The target is a bacterial polymerase beta nucleotidyltransferase domain-containing protein.

Target sequence: MDTQGILSGIKAFLDNRMEILLAFVFGSFTEERLTEESDVDVAILFKDNPDLSLLTEIMDGISKITGRETDVVVLNNASPIIKMQVLKKGQVVKKANHSVYNEFFLRTVREYDDLKMVRKQQEENILKGRLYVRT

Starting minibinder: MEVREMTLSEFAAFFDRYDVESNTEIDVDDDDDAILFHLRDLEDGSLIDVLVRLNPDGGERIHVYIRPRPAQ

Here is the predicted structure of the unmutated complex.
Amino acid sequence: MDTQGILSGIKAFLDNRMEILLAFVFGSFTEERLTEESDVDVAILFKDNPDLSLLTEIMDGISKITGRETDVVVLNNASPIIKMQVLKKGQVVKKANHSVYNEFFLRTVREYDDLKMVRKQQEENILKGRLYVRT
Amino acid sequence: MEVREMTLSEFAAFFDRYDVESNTEIDVDDDDDAILFHLRDLEDGSLIDVLVRLNPDGGERIHVYIRPRPAQ
């Protein structure tokens, strides 16, 4: 099954699942360096946090379609770093509407910026010796 | 190409007019905190490319590069 067949299968599987608001395929799949052993990386934003039963069902369903192992990233709980990577390098395979995508992007950027500001403050404290002076 | 500096709130208002093309490949600039969008205007269906460059130090101000996509 070629890359387009795999994408079409994943889109069809996700399309009728109302619990899924937004989904991406990313990683080595989107970099066109697929081998037969390459995992399928799927990032999913759910309407509500999924339980393990739902995650297992989705992973098994996609693996049955693609013939590959599937890794699912739950975007509801992912770090801003992971979410930015998905936005930058992922391919959208499901979108409930444009507003869901736009809101996810904006929220992710705000979280990512907050992380950068915290890391910048910690770096400045280290350079000024504040953390080491206390210990 | 048009270049603007704006806040995230201003970008939200701009972005809300557009839909990310579900069948369009999304290119990402790997050199910095940049994201390339291939957007379709929800009102008239016209296409634009928008490159968003985030502030490397964080903060609400971003740089947005906007260009109409020619019909070819």

Every structure and binding outcome here comes from computation, and none has been measured.

## Step 1: Val28Pro

The binder's Val28 sits in a loop and has no steady contact with the target. How is Val28Pro expected to compare with the starting design, our first incumbent?

Binding is likely much impaired, and the variant cannot be placed on the target with confidence. No lost contact explains this, though the loop's shape may be sensitive to the residue here. Valine stays.

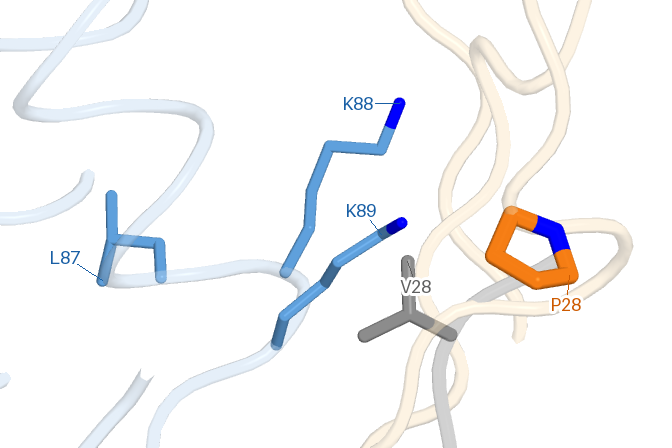
Val28Pro laid onto the incumbent's pose near target Leu87, Lys88 and Lys89, with the old side chain gray, the new one orange and target residues blue. In every panel, a dashed line is a polar contact in that particular model; only those that persist from model to model count as bonds in the text.

## Step 2: Phe15His+Phe37Tyr

Phe15, on the binder's helix, rests against target Tyr101, Asn102 and Phe105 and makes a backbone hydrogen bond to Asn102. Phe37, on its third strand, also meets Tyr101 and Phe105. Does Phe15His+Phe37Tyr bind more or less avidly than the incumbent?

Far less avidly, by prediction, and no reliable complex emerges. Both mutations add polar atoms to an aromatic cluster, which may be costly to bury, but neither can be blamed alone.

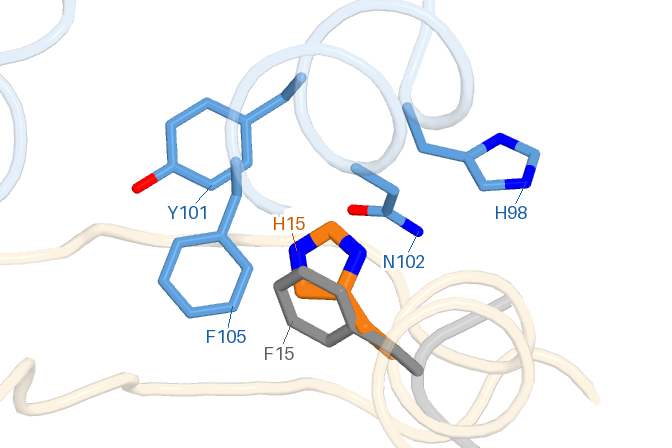
Phe15His laid onto the incumbent's pose, with target His98, Tyr101, Asn102 and Phe105.

## Step 3: Leu8Ala+Ala34Gly

The binder's helical Leu8 lies against target Val109 and Arg110, while its third-strand Ala34 only grazes target Lys88. Can you order Leu8Ala+Ala34Gly without worrying about losing binding?

No, predicted binding drops sharply, and the binder's placement becomes uncertain. Alanine probably cannot cover the surface that leucine does, and glycine tends to destabilize strands. Either could be responsible.

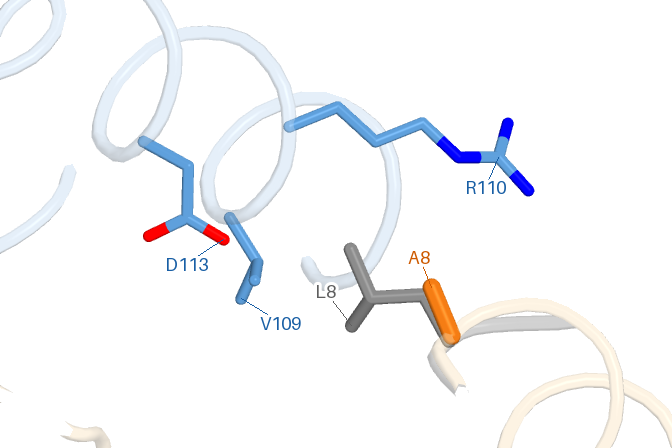
Leu8Ala beside target Val109, Arg110 and Asp113.

## Step 4: Asn23Gln+Gly59Arg

Asn23, on the binder's second strand, has no lasting target contact, and its loop residue Gly59 brushes target Asp113 and Met117. What would you anticipate from Asn23Gln+Gly59Arg?

Essentially no change in predicted binding, so the incumbent stays. The longer Gln23 does hydrogen bond to the target backbone at Leu87 and Gly90, and both packs against and hydrogen bonds to Tyr101. Binder Glu25 and Asp33 gain salt bridges to target Lys89 and Lys88, respectively, while Arg59 only skims Asp113. The contacts don't explain why these additions bring no benefit.

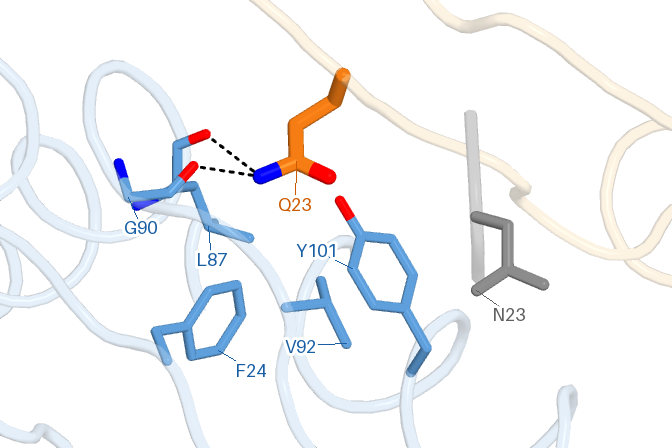
Asn23Gln with target Phe24, Leu87, Gly90, Val92 and Tyr101, the old binder laid onto the new pose.

## Step 5: Glu21Phe+Asp30Lys

The binder's second-strand Glu21 lightly touches target Lys95, and its loop residue Asp30 has no steady partner on the target. Where should Glu21Phe+Asp30Lys land relative to the incumbent?

Binding is likely impaired. Neither new side chain holds a target contact, so the cause is unclear. One possibility is charge: the pair makes the binder less negative, which may suit this lysine-rich site poorly.

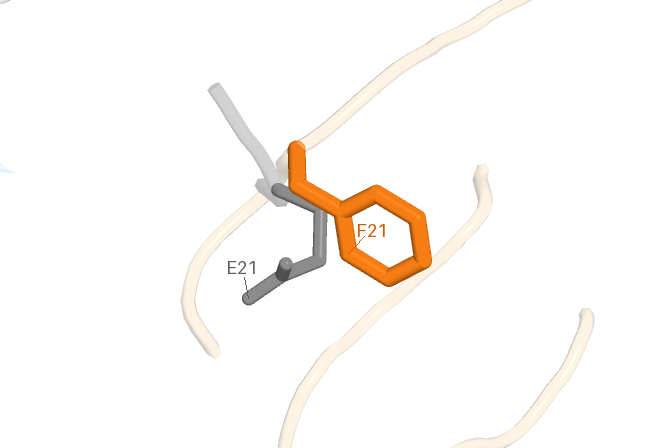
Glu21Phe, with no target residue close enough to draw.

## Step 6: Asp16Leu+Pro56Glu

Asp16, on the binder's helix, makes a backbone hydrogen bond to target His98, and its loop residue Pro56 grazes target Lys116. Is Asp16Leu+Pro56Glu a more or less avid binder?

Less avid, according to the prediction. Leu16 loses the hydrogen bond and only brushes target His98, Ser99 and Asn102, while Glu56 still just grazes Lys116. Binder Asp32 loses its bond to target Lys88, and binder Asp33 trades target Tyr112 and Lys116 for Lys88. The lost polar contacts may explain the decline, though the mutations' effects cannot be separated.

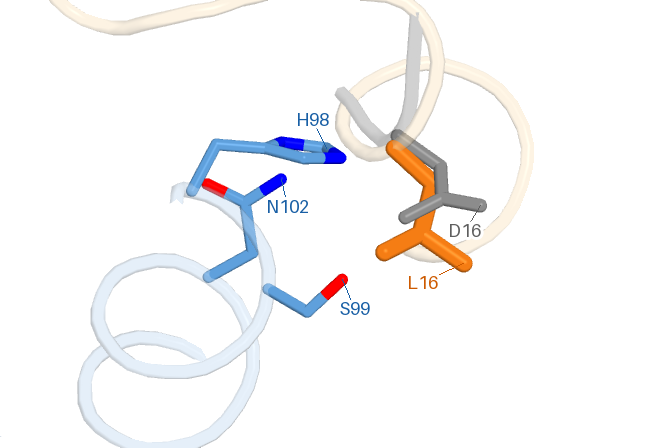
Asp16Leu beside target His98, Ser99 and Asn102.

## Step 7: Val28Leu+Leu42Ala

Both positions lie in binder loops: Val28 makes no consistent target contact, and Leu42 leans on target His98. Is Val28Leu+Leu42Ala safe to order?

No, binding likely falls a long way, with no dependable bound arrangement. Shortening Leu42 may uncover His98. However, both variants that replace Val28 fare badly, so a disturbed loop is also plausible.

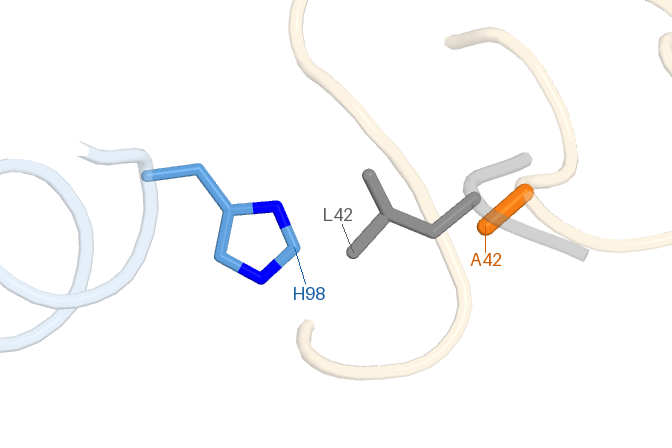
Leu42Ala next to target His98.

## Step 8: Tyr18Leu+Asn23Gln

On the binder's second strand, Tyr18 makes glancing contact with target His98 and Asn102, and Asn23 has no steady partner. If you tried Tyr18Leu+Asn23Gln, what would you expect?

An improvement in predicted binding, and this variant becomes the incumbent. Leu18 makes a backbone hydrogen bond to Asn102, and Gln23 again reaches target Tyr101 and the backbone of Leu87 and Gly90. The salt bridges from binder Glu25 and Asp33 seen in step 4 return, while binder Phe15 loses its packing against Tyr101.

Asn23Gln brought no gain alongside Gly59Arg, so either Leu18 contributes here or Arg59 offset a benefit there. Both mutations carry forward.

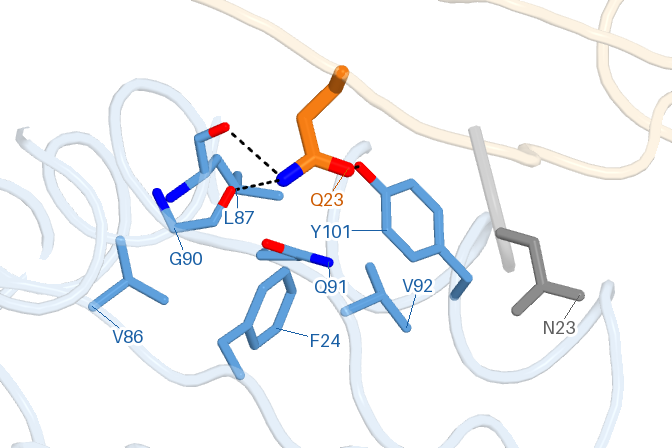
Asn23Gln with target Phe24, Val86, Leu87, Gly90, Gln91, Val92 and Tyr101, the old binder laid onto the new pose.

## Step 9: Phe15Tyr

The binder's helical Phe15 now sits against target Asn102 and Phe105, keeping its backbone hydrogen bond to Asn102. What is the outlook for Phe15Tyr against the new incumbent?

Binding is likely severely impaired, and no trustworthy complex is found. Tyrosine adds only a hydroxyl, which suggests the site has no room or no partner for it. A dislike of polar rings would also fit the histidine variant in step 2.

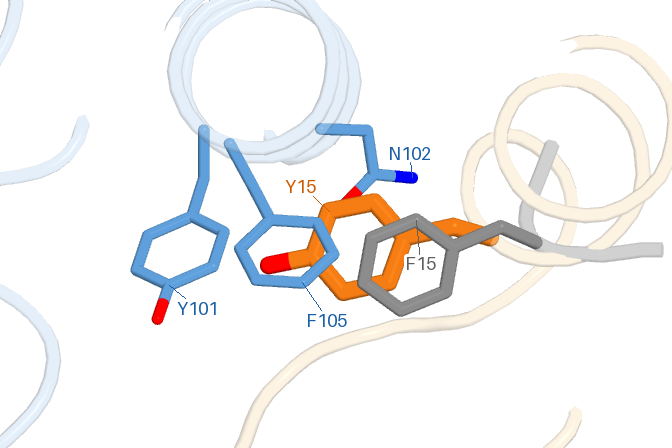
Phe15Tyr laid onto the incumbent's pose, with target Tyr101, Asn102 and Phe105.

## Step 10: Phe15Tyr+Asp32His

The binder's loop residue Asp32 makes a backbone hydrogen bond to target Lys88, and its Phe15 contacts target Asn102 and Phe105. Would Phe15Tyr+Asp32His hold the target more or less avidly?

Much less avidly in the prediction, again without a settled placement. Phe15Tyr is enough to cause such a drop, so all we learn about Asp32His is that it offers no rescue.

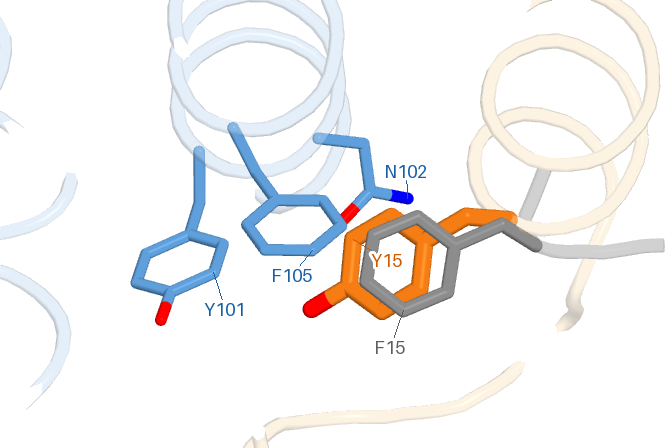
Phe15Tyr from the double mutant, laid onto the incumbent's pose near target Tyr101, Asn102 and Phe105.

## Step 11: Val20Ser

Val20, on the binder's second strand, presses against target Tyr101 and makes a backbone hydrogen bond to target Lys95. Can you order Val20Ser and count on keeping binding?

No, a large loss is expected, and the variant finds no convincing position on the target. Serine could still offer the same backbone, so the side chain probably matters: valine both favors strands and gives the tyrosine ring a nonpolar neighbor.

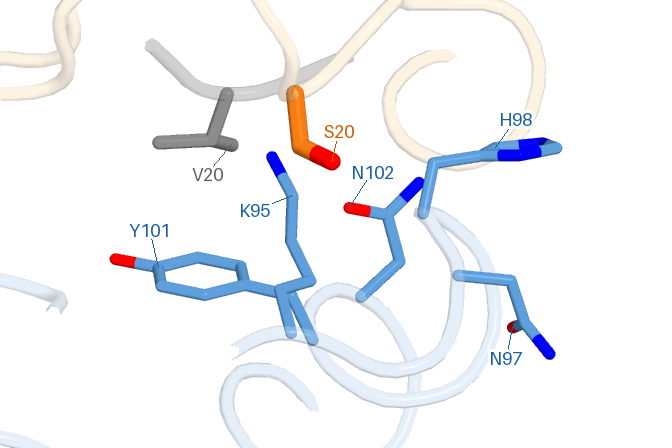
Val20Ser laid onto the incumbent's pose, with target Lys95, Asn97, His98, Tyr101 and Asn102.

## Step 12: Glu25Gly

The binder's second-strand Glu25 forms a salt bridge with target Lys89 and lies against Lys88, with which it shares a backbone-to-backbone hydrogen bond. What would you anticipate from Glu25Gly?

A large improvement in computed binding, making this the new incumbent. Gly25 keeps the backbone bond and gives up the side-chain contacts. Elsewhere, binder Leu54 settles against target Tyr112, as in the starting design, and binder Asp33 loses its salt bridge to target Lys116.

These contacts don't readily explain the gain. Perhaps glycine's small size and flexibility let the strand sit more comfortably against the target backbone.

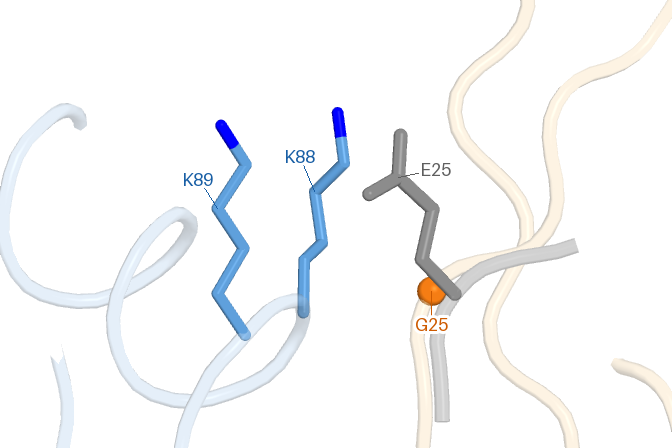
Glu25Gly beside target Lys88 and Lys89.

## Step 13: Ser9Asp+Asn55His

Ser9, on the binder's helix, just reaches target Arg110, and its loop residue Asn55 makes a backbone hydrogen bond to target Lys116. How should Ser9Asp+Asn55His compare with the incumbent?

Binding is likely comparable, and the pair is not kept. Asp9 gains a salt bridge to Arg110, and His55 preserves the backbone bond. The new charge pair may only repay the cost of displacing water from both partners.

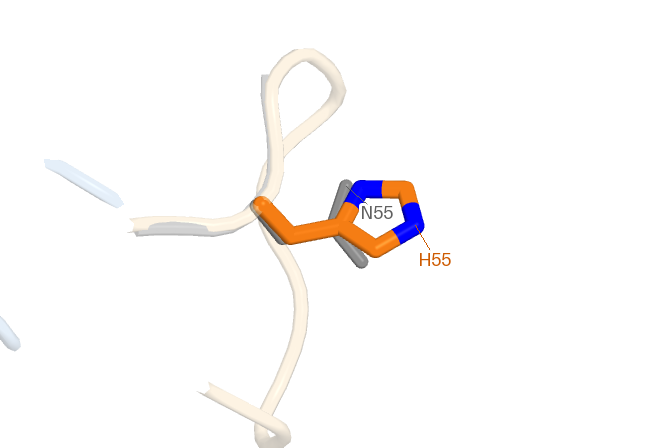
Asn55His, with no target residue near enough to show.

## Step 14: Asp57Glu

In the incumbent, the binder's loop residue Asp57 rests against target Lys120 and forms a salt bridge with it. Does Asp57Glu bind more or less avidly?

About equally avidly, by prediction, so aspartate stays. Glu57 loses the packing but keeps the salt bridge, suggesting that the exact length of the acidic side chain matters little to a flexible lysine.

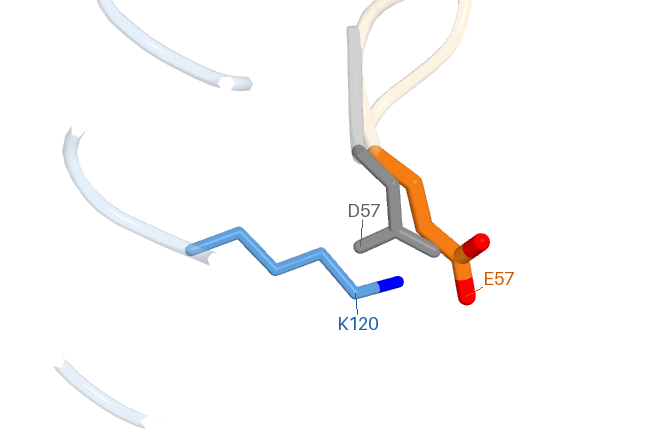
Asp57Glu next to target Lys120.

## Step 15: Ala34Val

Ala34, on the binder's third strand, now has no persistent target contact. Could you order Ala34Val without sacrificing binding?

Yes, predicted binding holds steady, though the incumbent remains. Val34 makes no steady contact either, and binder Asp33 regains its salt bridge to target Lys116 without evident benefit. A strand-friendly residue outside the contact surface is probably easy to accommodate.

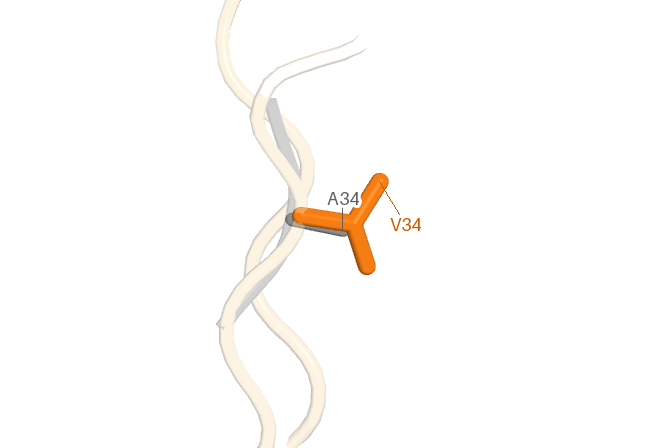
Ala34Val, with no target residue within drawing range.

## Step 16: Asp16Ser

The binder's helical Asp16 still makes its backbone hydrogen bond to target His98. If you tried Asp16Ser, what would happen?

Essentially no change is predicted, and the mutation is not carried forward. Ser16 keeps the bond, while binder Leu54 slips off target Met84. The charge at position 16 thus seems dispensable. The bond, which leucine lost in step 6, may matter more.

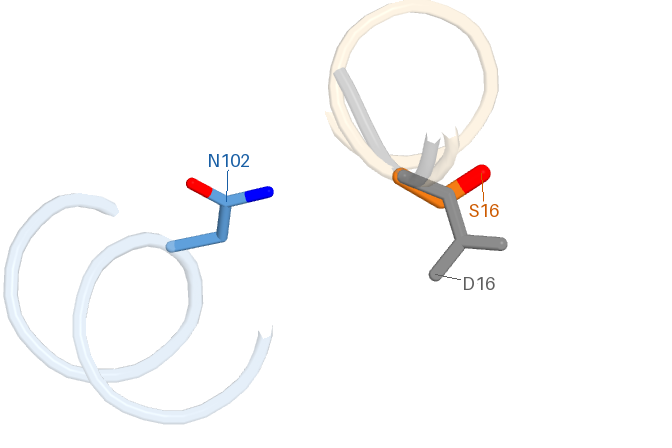
Asp16Ser beside target Asn102.

## What this target wants

The best design is Tyr18Leu+Asn23Gln+Glu25Gly, with a confidently modelled interface and far better predicted binding than the start.

Final sequence: MEVREMTLSEFAAFFDRLDVESQTGIDVDDDDDAILFHLRDLEDGSLIDVLVRLNPDGGERIHVYIRPRPAQ

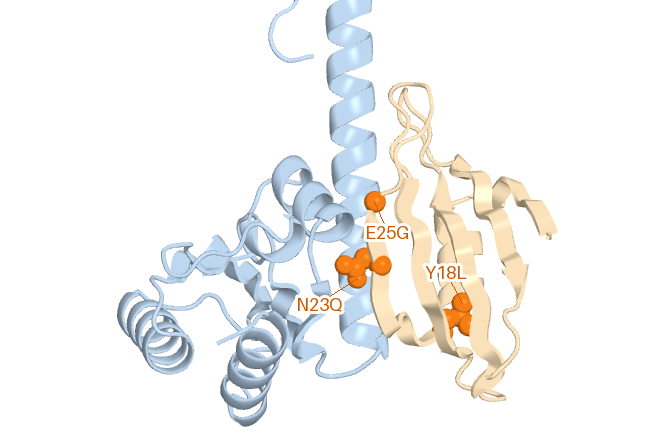
The whole final complex, with the target pale blue, the binder pale orange and side chains that differ from the start as orange spheres.

The predictions favor a nonpolar binder face, made of Leu8, Phe11, Ala12, Phe15, Val20, Ile35, Phe37 and Leu54, over the target's helical stretch bearing Tyr101, Phe105, Leu106, Val109 and Tyr112. Single mutations make the clearest case for phenylalanine at 15 and a nonpolar residue such as valine at 20. Support for keeping binder Leu8, Phe37 and Leu42 comes only from paired mutations.

Along the binder's second strand, they favor glycine at 25, keeping the backbone bond to target Lys88, and the combination of leucine at 18 with a glutamine at 23 that reaches the target backbone. There is more freedom elsewhere, with aspartate or serine tolerated at binder position 16 and either acid at 57.

The predictions argue against adding polar groups to the nonpolar face or putting proline at binder position 28. They also give little reason to chase salt bridges: new ones often bring no gain, and the largest improvement comes from a mutation that removes one.